# Varying a minibinder against an Mrr-like domain

The target is the restriction system protein Mrr-like N-terminal domain-containing protein of Limosilactobacillus reuteri: MIDYTTLKHQADGTPTWDAFLGIILKVAVERQDWQSSELIQRTLEEANLPQSMLQMRYPQKSHDLVMRNRVSFALSDLAISGLLDRPKRGLYLPTRRGQELSKEYGINITRTLIHNEPAYKKYKQEKSNQK

The starting minibinder has 76 residues: MITEDQVWERFGEEFMALYIELMAEAMARIRSGIPLTPEEQGMLGLSEQELRDELPDKVQLLVADRVDEVLAALNQ

Predicted complex (target, then binder):
């Protein structure tokens, strides 16, 4: 359904981490809750990525999957921004704010948009105060 | 004035590489029983999947600190 070639991408043609923000939200609002690994996997499927991208790994010893890692980064950013709630480890729920932004912007959610959310600013301020 | 968007457009690959390195290093320390921070000490005994669920928020903020440092340096 999504044409991945139209997503924001790096020079090598692979989607940037923030290209996944709107896709995660679109998937997340389909259900009341998600295990993190399921939401990540479903996001990768929704992005309609070729198998060659899904199989890309970093050369480091960890050999983490590149696309999965980018989705994980974006997922965390959405939770910090208050668009997803994380009531306990590994469990994600869409918030009312996340549902509103998904409805308004579809898959076109940007990093700048969600970093302007009050929850993100509050979280960064609280982290700064603990230093 | 250089914006955060411009920093991400120019250096995004480096920030993601930092994220991966920090994630791998934290996981290795915690699984080996040698935490560096109180937050890491609170994660001792977690499985690999539990660490992958817990660590990204904390590691992402370290990356965000680096982004802010680069942004500040470029706007001096």

The target site centres on aromatic W17 and F73, bordered by basic R86, R89 and R111 and a loop spanning Y58 to D64. The binder meets it mainly with helices 1 and 3.

All structures and binding changes here come from computation, not experiment. Each trial mutates the working design, meaning the best so far, and only improvements are carried forward.

## Trial 1

Problem: Binder E4, in helix 1, forms a salt bridge with target R111. Is the E4Q variant predicted to be a stronger binder?

Solution: No, a far weaker one. The binder docks differently, with Q4 hydrogen-bonding to target R89. The lost charge may help orient the starting design.

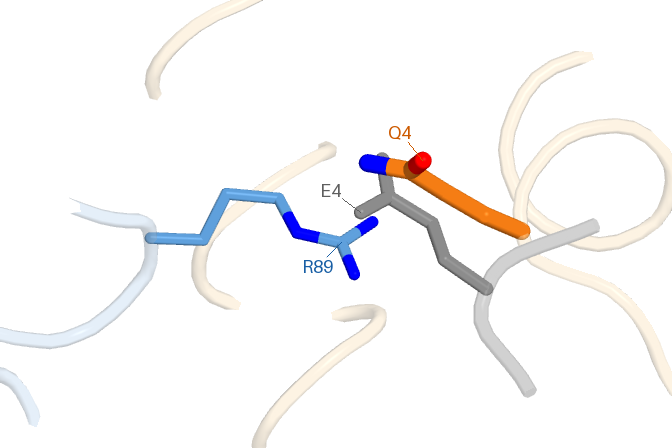
E4Q by target R89, with the old binder overlaid on the new pose (old side chain gray, new orange, target blue). Only one of the repeated predictions is pictured each time, with dashes for its possible hydrogen bonds; some don't hold up in repeat predictions, and the text doesn't count them.

## Trial 2

Problem: Binder P56, in helix 3, grazes target S72 and S76. Will the target be bound less tightly after P56A?

Solution: No, predicted binding is about equally tight. A56 still grazes S76 while contacts elsewhere shuffle, suggesting that the proline ring contributes little.

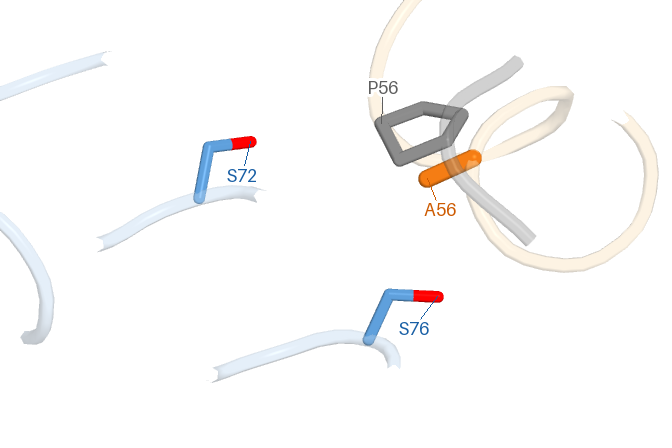
P56A beside target S72 and S76.

## Trial 3

Problem: Binder W8, in helix 1, rests against target W17, F73 and R111. How does W8Y alter the interaction?

Solution: The predicted interaction is diminished. Y8 keeps W17 and R111 and reaches target H115, but loses F73. Tryptophan's double ring probably spans this patch better.

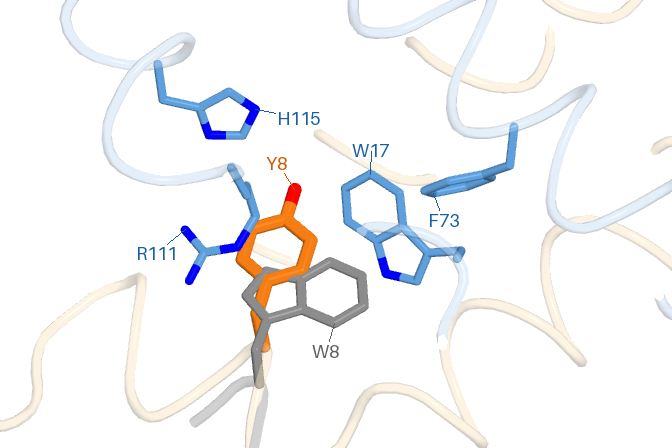
W8Y among target W17, F73, R111 and H115.

## Trial 4

Problem: Binder M16, in helix 1, lies against target W17, R70 and F73. Will M16D let the binder engage more strongly?

Solution: No, far less strongly in the prediction. D16 pairs with R70 and touches target Y58 but leaves both original aromatic partners. A salt bridge apparently cannot replace that hydrophobic packing.

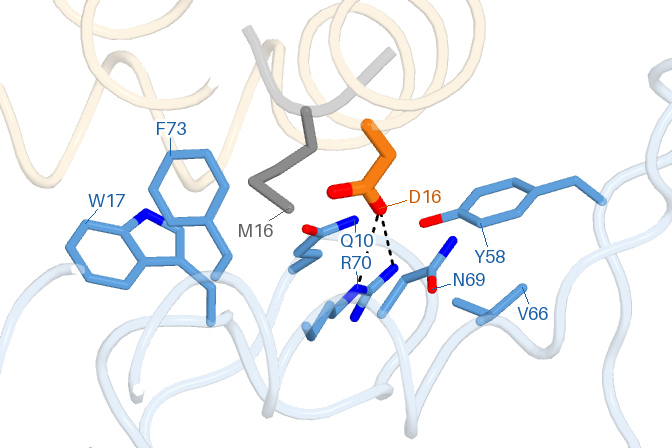
M16D with target W17, Y58, R70 and F73.

## Trial 5

Problem: Binder E54, in helix 3, makes a salt bridge to target R89. Is the E54M variant a stronger binder?

Solution: No, it is predicted to be much weaker. Its placement is too uncertain to assign contacts, though losing the charge pair is a plausible cause.

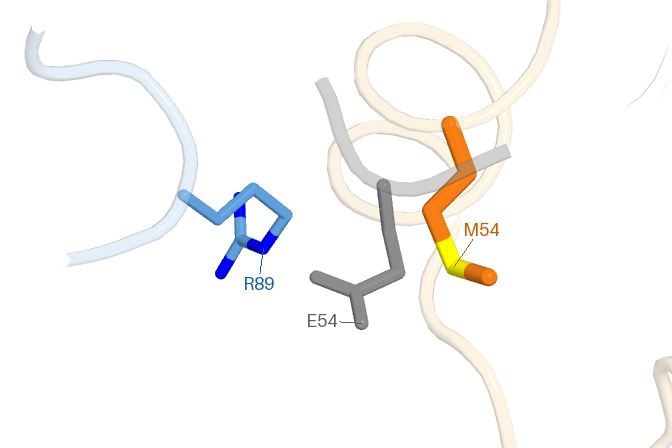
E54M near target R89.

## Trial 6

Problem: Binder D5, in helix 1, pairs with target R111 and hydrogen-bonds to target T112. Will the target be bound less tightly after D5W?

Solution: Yes, modelled binding is far looser. The binder shifts, and W5 finds no lasting partner. A bulky, neutral ring presumably cannot stand in for the carboxylate.

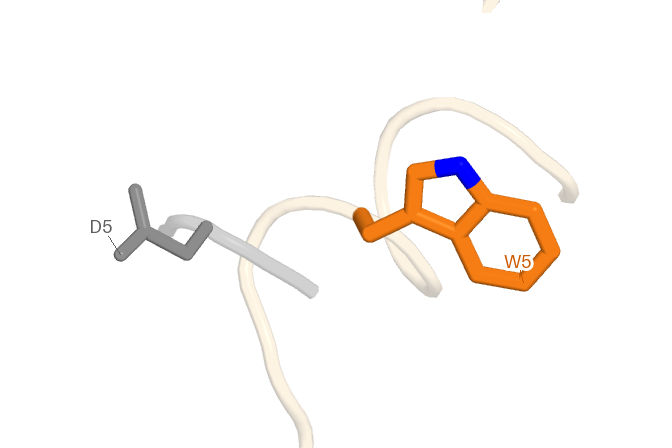
D5W, with the old binder overlaid on the new pose and no target residue close enough to draw.

## Trial 7

Problem: Binder Y19, in helix 1, leans on target N69 and F73. How does Y19M alter the interaction?

Solution: The predicted interaction is greatly diminished, and no reliable docking emerges. Flexible methionine may lack the flat face that suits F73.

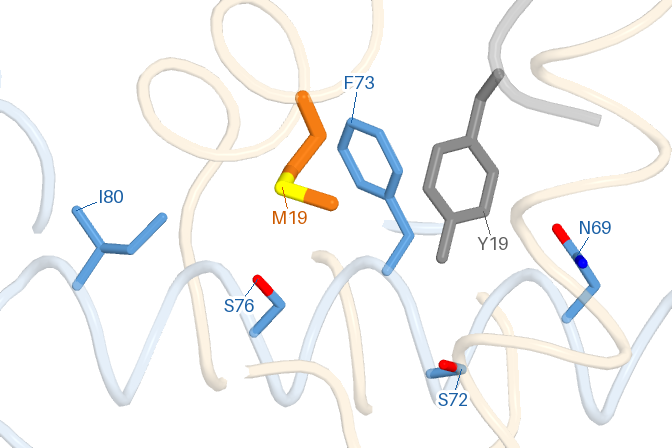
Y19M overlaid on the earlier pose, near target N69, S72 and F73.

## Trial 8

Problem: Y19I replaces the same binder tyrosine beside target N69 and F73. Will the binder engage more strongly?

Solution: No, it is expected to engage far less strongly. The pose changes and I19 holds no consistent contact. Both replacements suggest that hydrophobicity without the ring is insufficient.

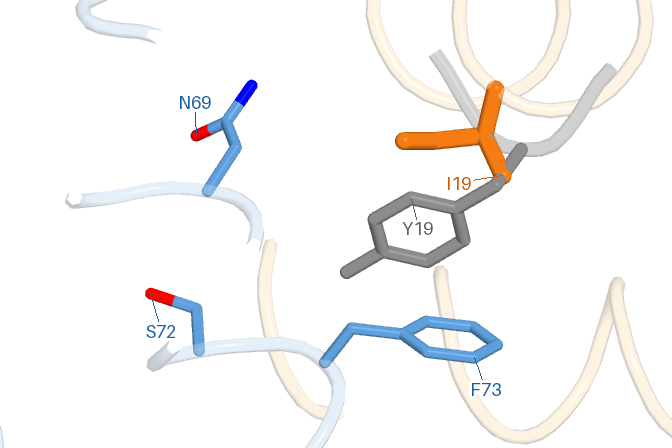
Y19I with target N69, S72 and F73.

## Trial 9

Problem: Binder I20, in helix 1, touches target Y58 and N69. Is the I20H variant a stronger binder?

Solution: Yes, it is predicted to be far stronger and becomes the working design. H20 nestles against target Y58 and K61 through D64, hydrogen-bonding to D64 and the target's Q60 backbone. Binder E21 and A24 now reach K61, and binder Y19 bonds to target S72. A ring that both packs and hydrogen-bonds seems to suit this polar loop.

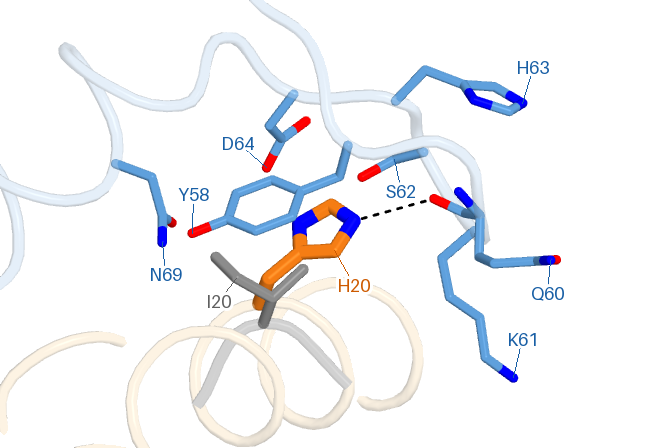
I20H beside target Y58, Q60 through D64, and N69.

## Trial 10

Problem: L46, in a binder loop, rests on target R89. Will the target be bound less tightly after L46F?

Solution: No, computed binding is about the same. F46 also rests on R89, so the ring apparently adds little.

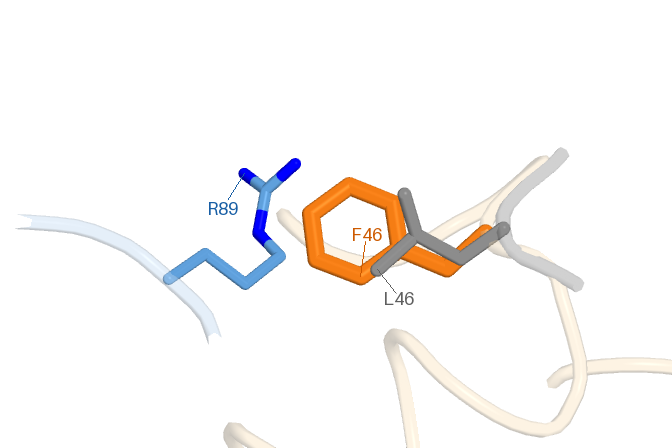
L46F against target R89.

## Trial 11

Problem: With H20 in place, binder P56 still skims target S72 and S76. How does P56A alter the interaction now?

Solution: It leaves the predicted interaction essentially unaltered. A56 skims S76, and binder Y19 trades its hydrogen bond to S72 for packing. Position 56 again looks peripheral.

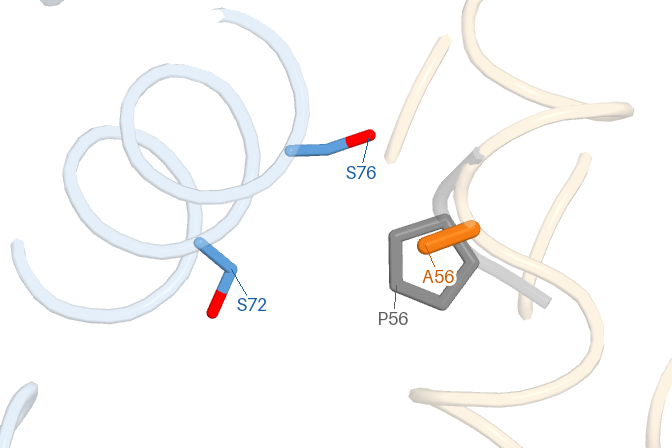
P56A with target S72 and S76.

## Trial 12

Problem: Binder H20 sits in the target loop, bonded to its D64 and Q60 backbone. Will H20T let the binder engage more strongly?

Solution: No, predicted engagement falls sharply. T20 touches target Y58 and bonds to target N69, while binder E21, A24 and E25 lose their packing with target K61. Threonine, like isoleucine, probably cannot reach far enough into the loop.

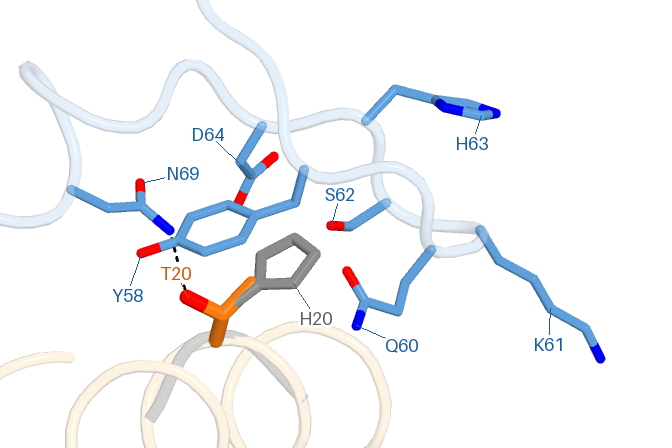
H20T beside target Y58, Q60 through D64, and N69.

## Trial 13

Problem: Binder W8 spans target W17, F73 and R111. Is the W8F variant a stronger binder?

Solution: No, it is modelled as far weaker. The binder repositions, leaving F8 just brushing target R89. As with tyrosine, a single ring seems too small.

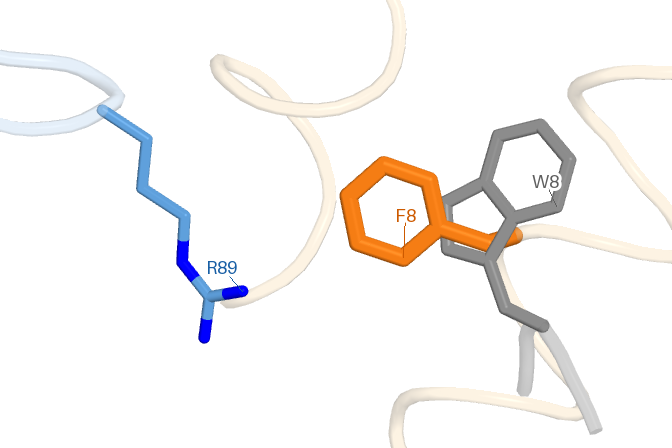
W8F near target R89, with the old binder overlaid on the new pose.

## Trial 14

Problem: Binder V63, in helix 3, contacts target F73. Will the target be bound less tightly after V63L?

Solution: Yes, far less tightly by prediction. The binder settles differently, with no persistent contact from L63. The space beside F73 may be too tight for leucine.

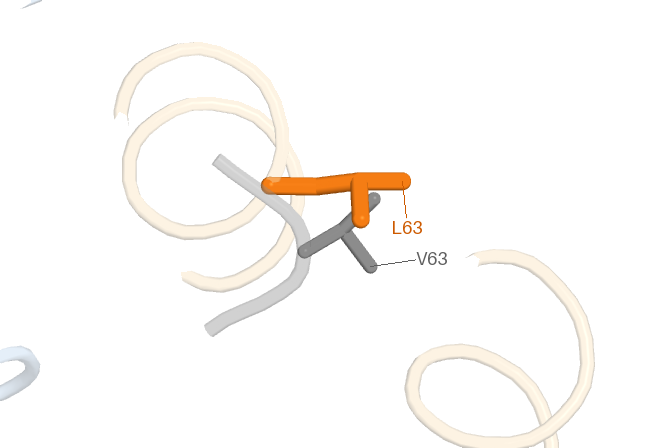
V63L, with the old binder overlaid on the new pose and no target residue close enough to draw.

## Trial 15

Problem: Binder Q60, in helix 3, touches target F73 and D77, hydrogen-bonding to the target's S76, D77 and F73 backbone. How does Q60Y alter the interaction?

Solution: The predicted interaction is enhanced, and Q60Y joins the working design. Y60 covers target F73, S76, D77 and I80 and keeps a hydrogen bond to D77. Broader packing likely explains the gain, which comes even though binder E4 loses target R111.

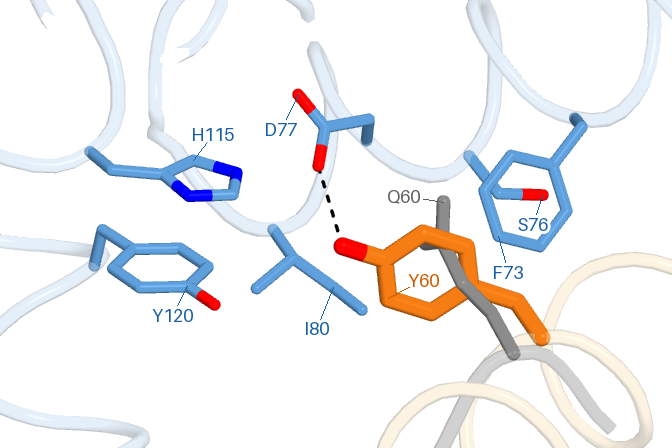
Q60Y among target F73, S76, D77 and I80.

## Trial 16

Problem: Binder A64, in helix 3, only just reaches target Y123 and K127. Will A64Y let the binder engage more strongly?

Solution: No, about as strongly in the model. Y64 meets target F73 and H115, binder E4 regains target R111, and binder D5 loses its bond to target T112. The contacts do not explain why the added packing brings no gain.

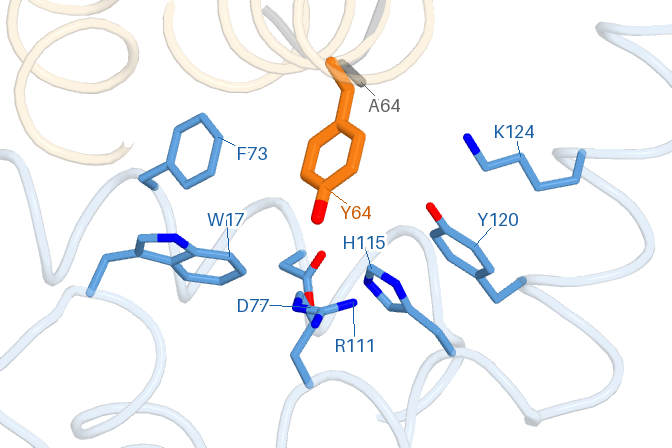
A64Y near target F73, R111 and H115.

## Trial 17

Problem: Binder A24, in helix 1, touches target K61. Is the A24E variant a stronger binder?

Solution: No, it is predicted to bind about as well. E24 hydrogen-bonds to target S62 but approaches the target's acidic D64, while binder H20 and E25 lose contacts with K61. These effects may cancel.

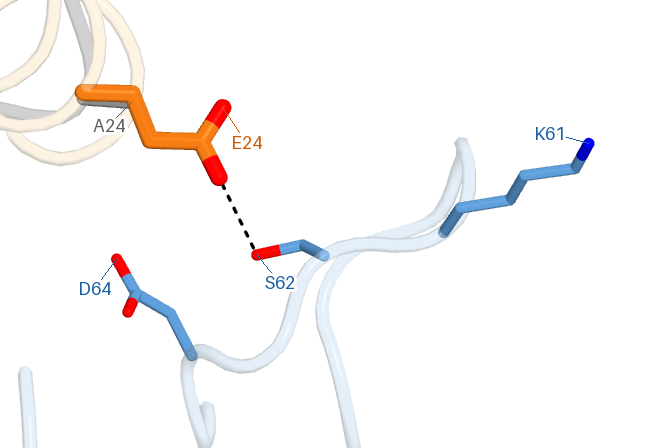
A24E beside target K61, S62 and D64.

## What this target wants

The best design, I20H+Q60Y, is predicted to bind far better than the start, with a confidently modelled interface: MITEDQVWERFGEEFMALYHELMAEAMARIRSGIPLTPEEQGMLGLSEQELRDELPDKVYLLVADRVDEVLAALNQ

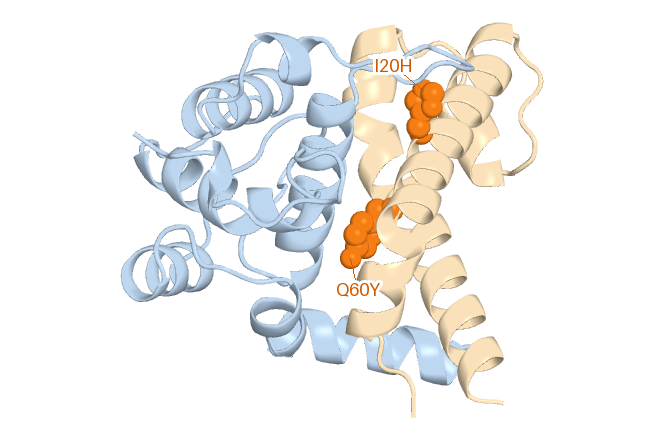
The final complex, target pale blue and binder pale orange, with I20H+Q60Y as orange spheres.

The predictions favor a fitted hydrophobic core around target W17 and F73: tryptophan at binder position 8, methionine at 16, tyrosine at 19 and compact valine at 63. They also favor polar rings at two places, histidine at 20 against the target loop and tyrosine at 60 bonding to target D77. Around this core, binder D5, E54 and D57 supply acids for target R111, R86 and R89, with E54 taking R89 and the untested D57 taking R86.

The predictions argue against shrinking W8, making Y19 aliphatic, placing an acid at 16, lengthening V63, putting a short branched residue at 20 or removing the charges at 4, 5 and 54, although E4 has no salt bridge in the final model. The mutations tried at binder positions 24, 46, 56 and 64 make little predicted difference, even where they add contacts.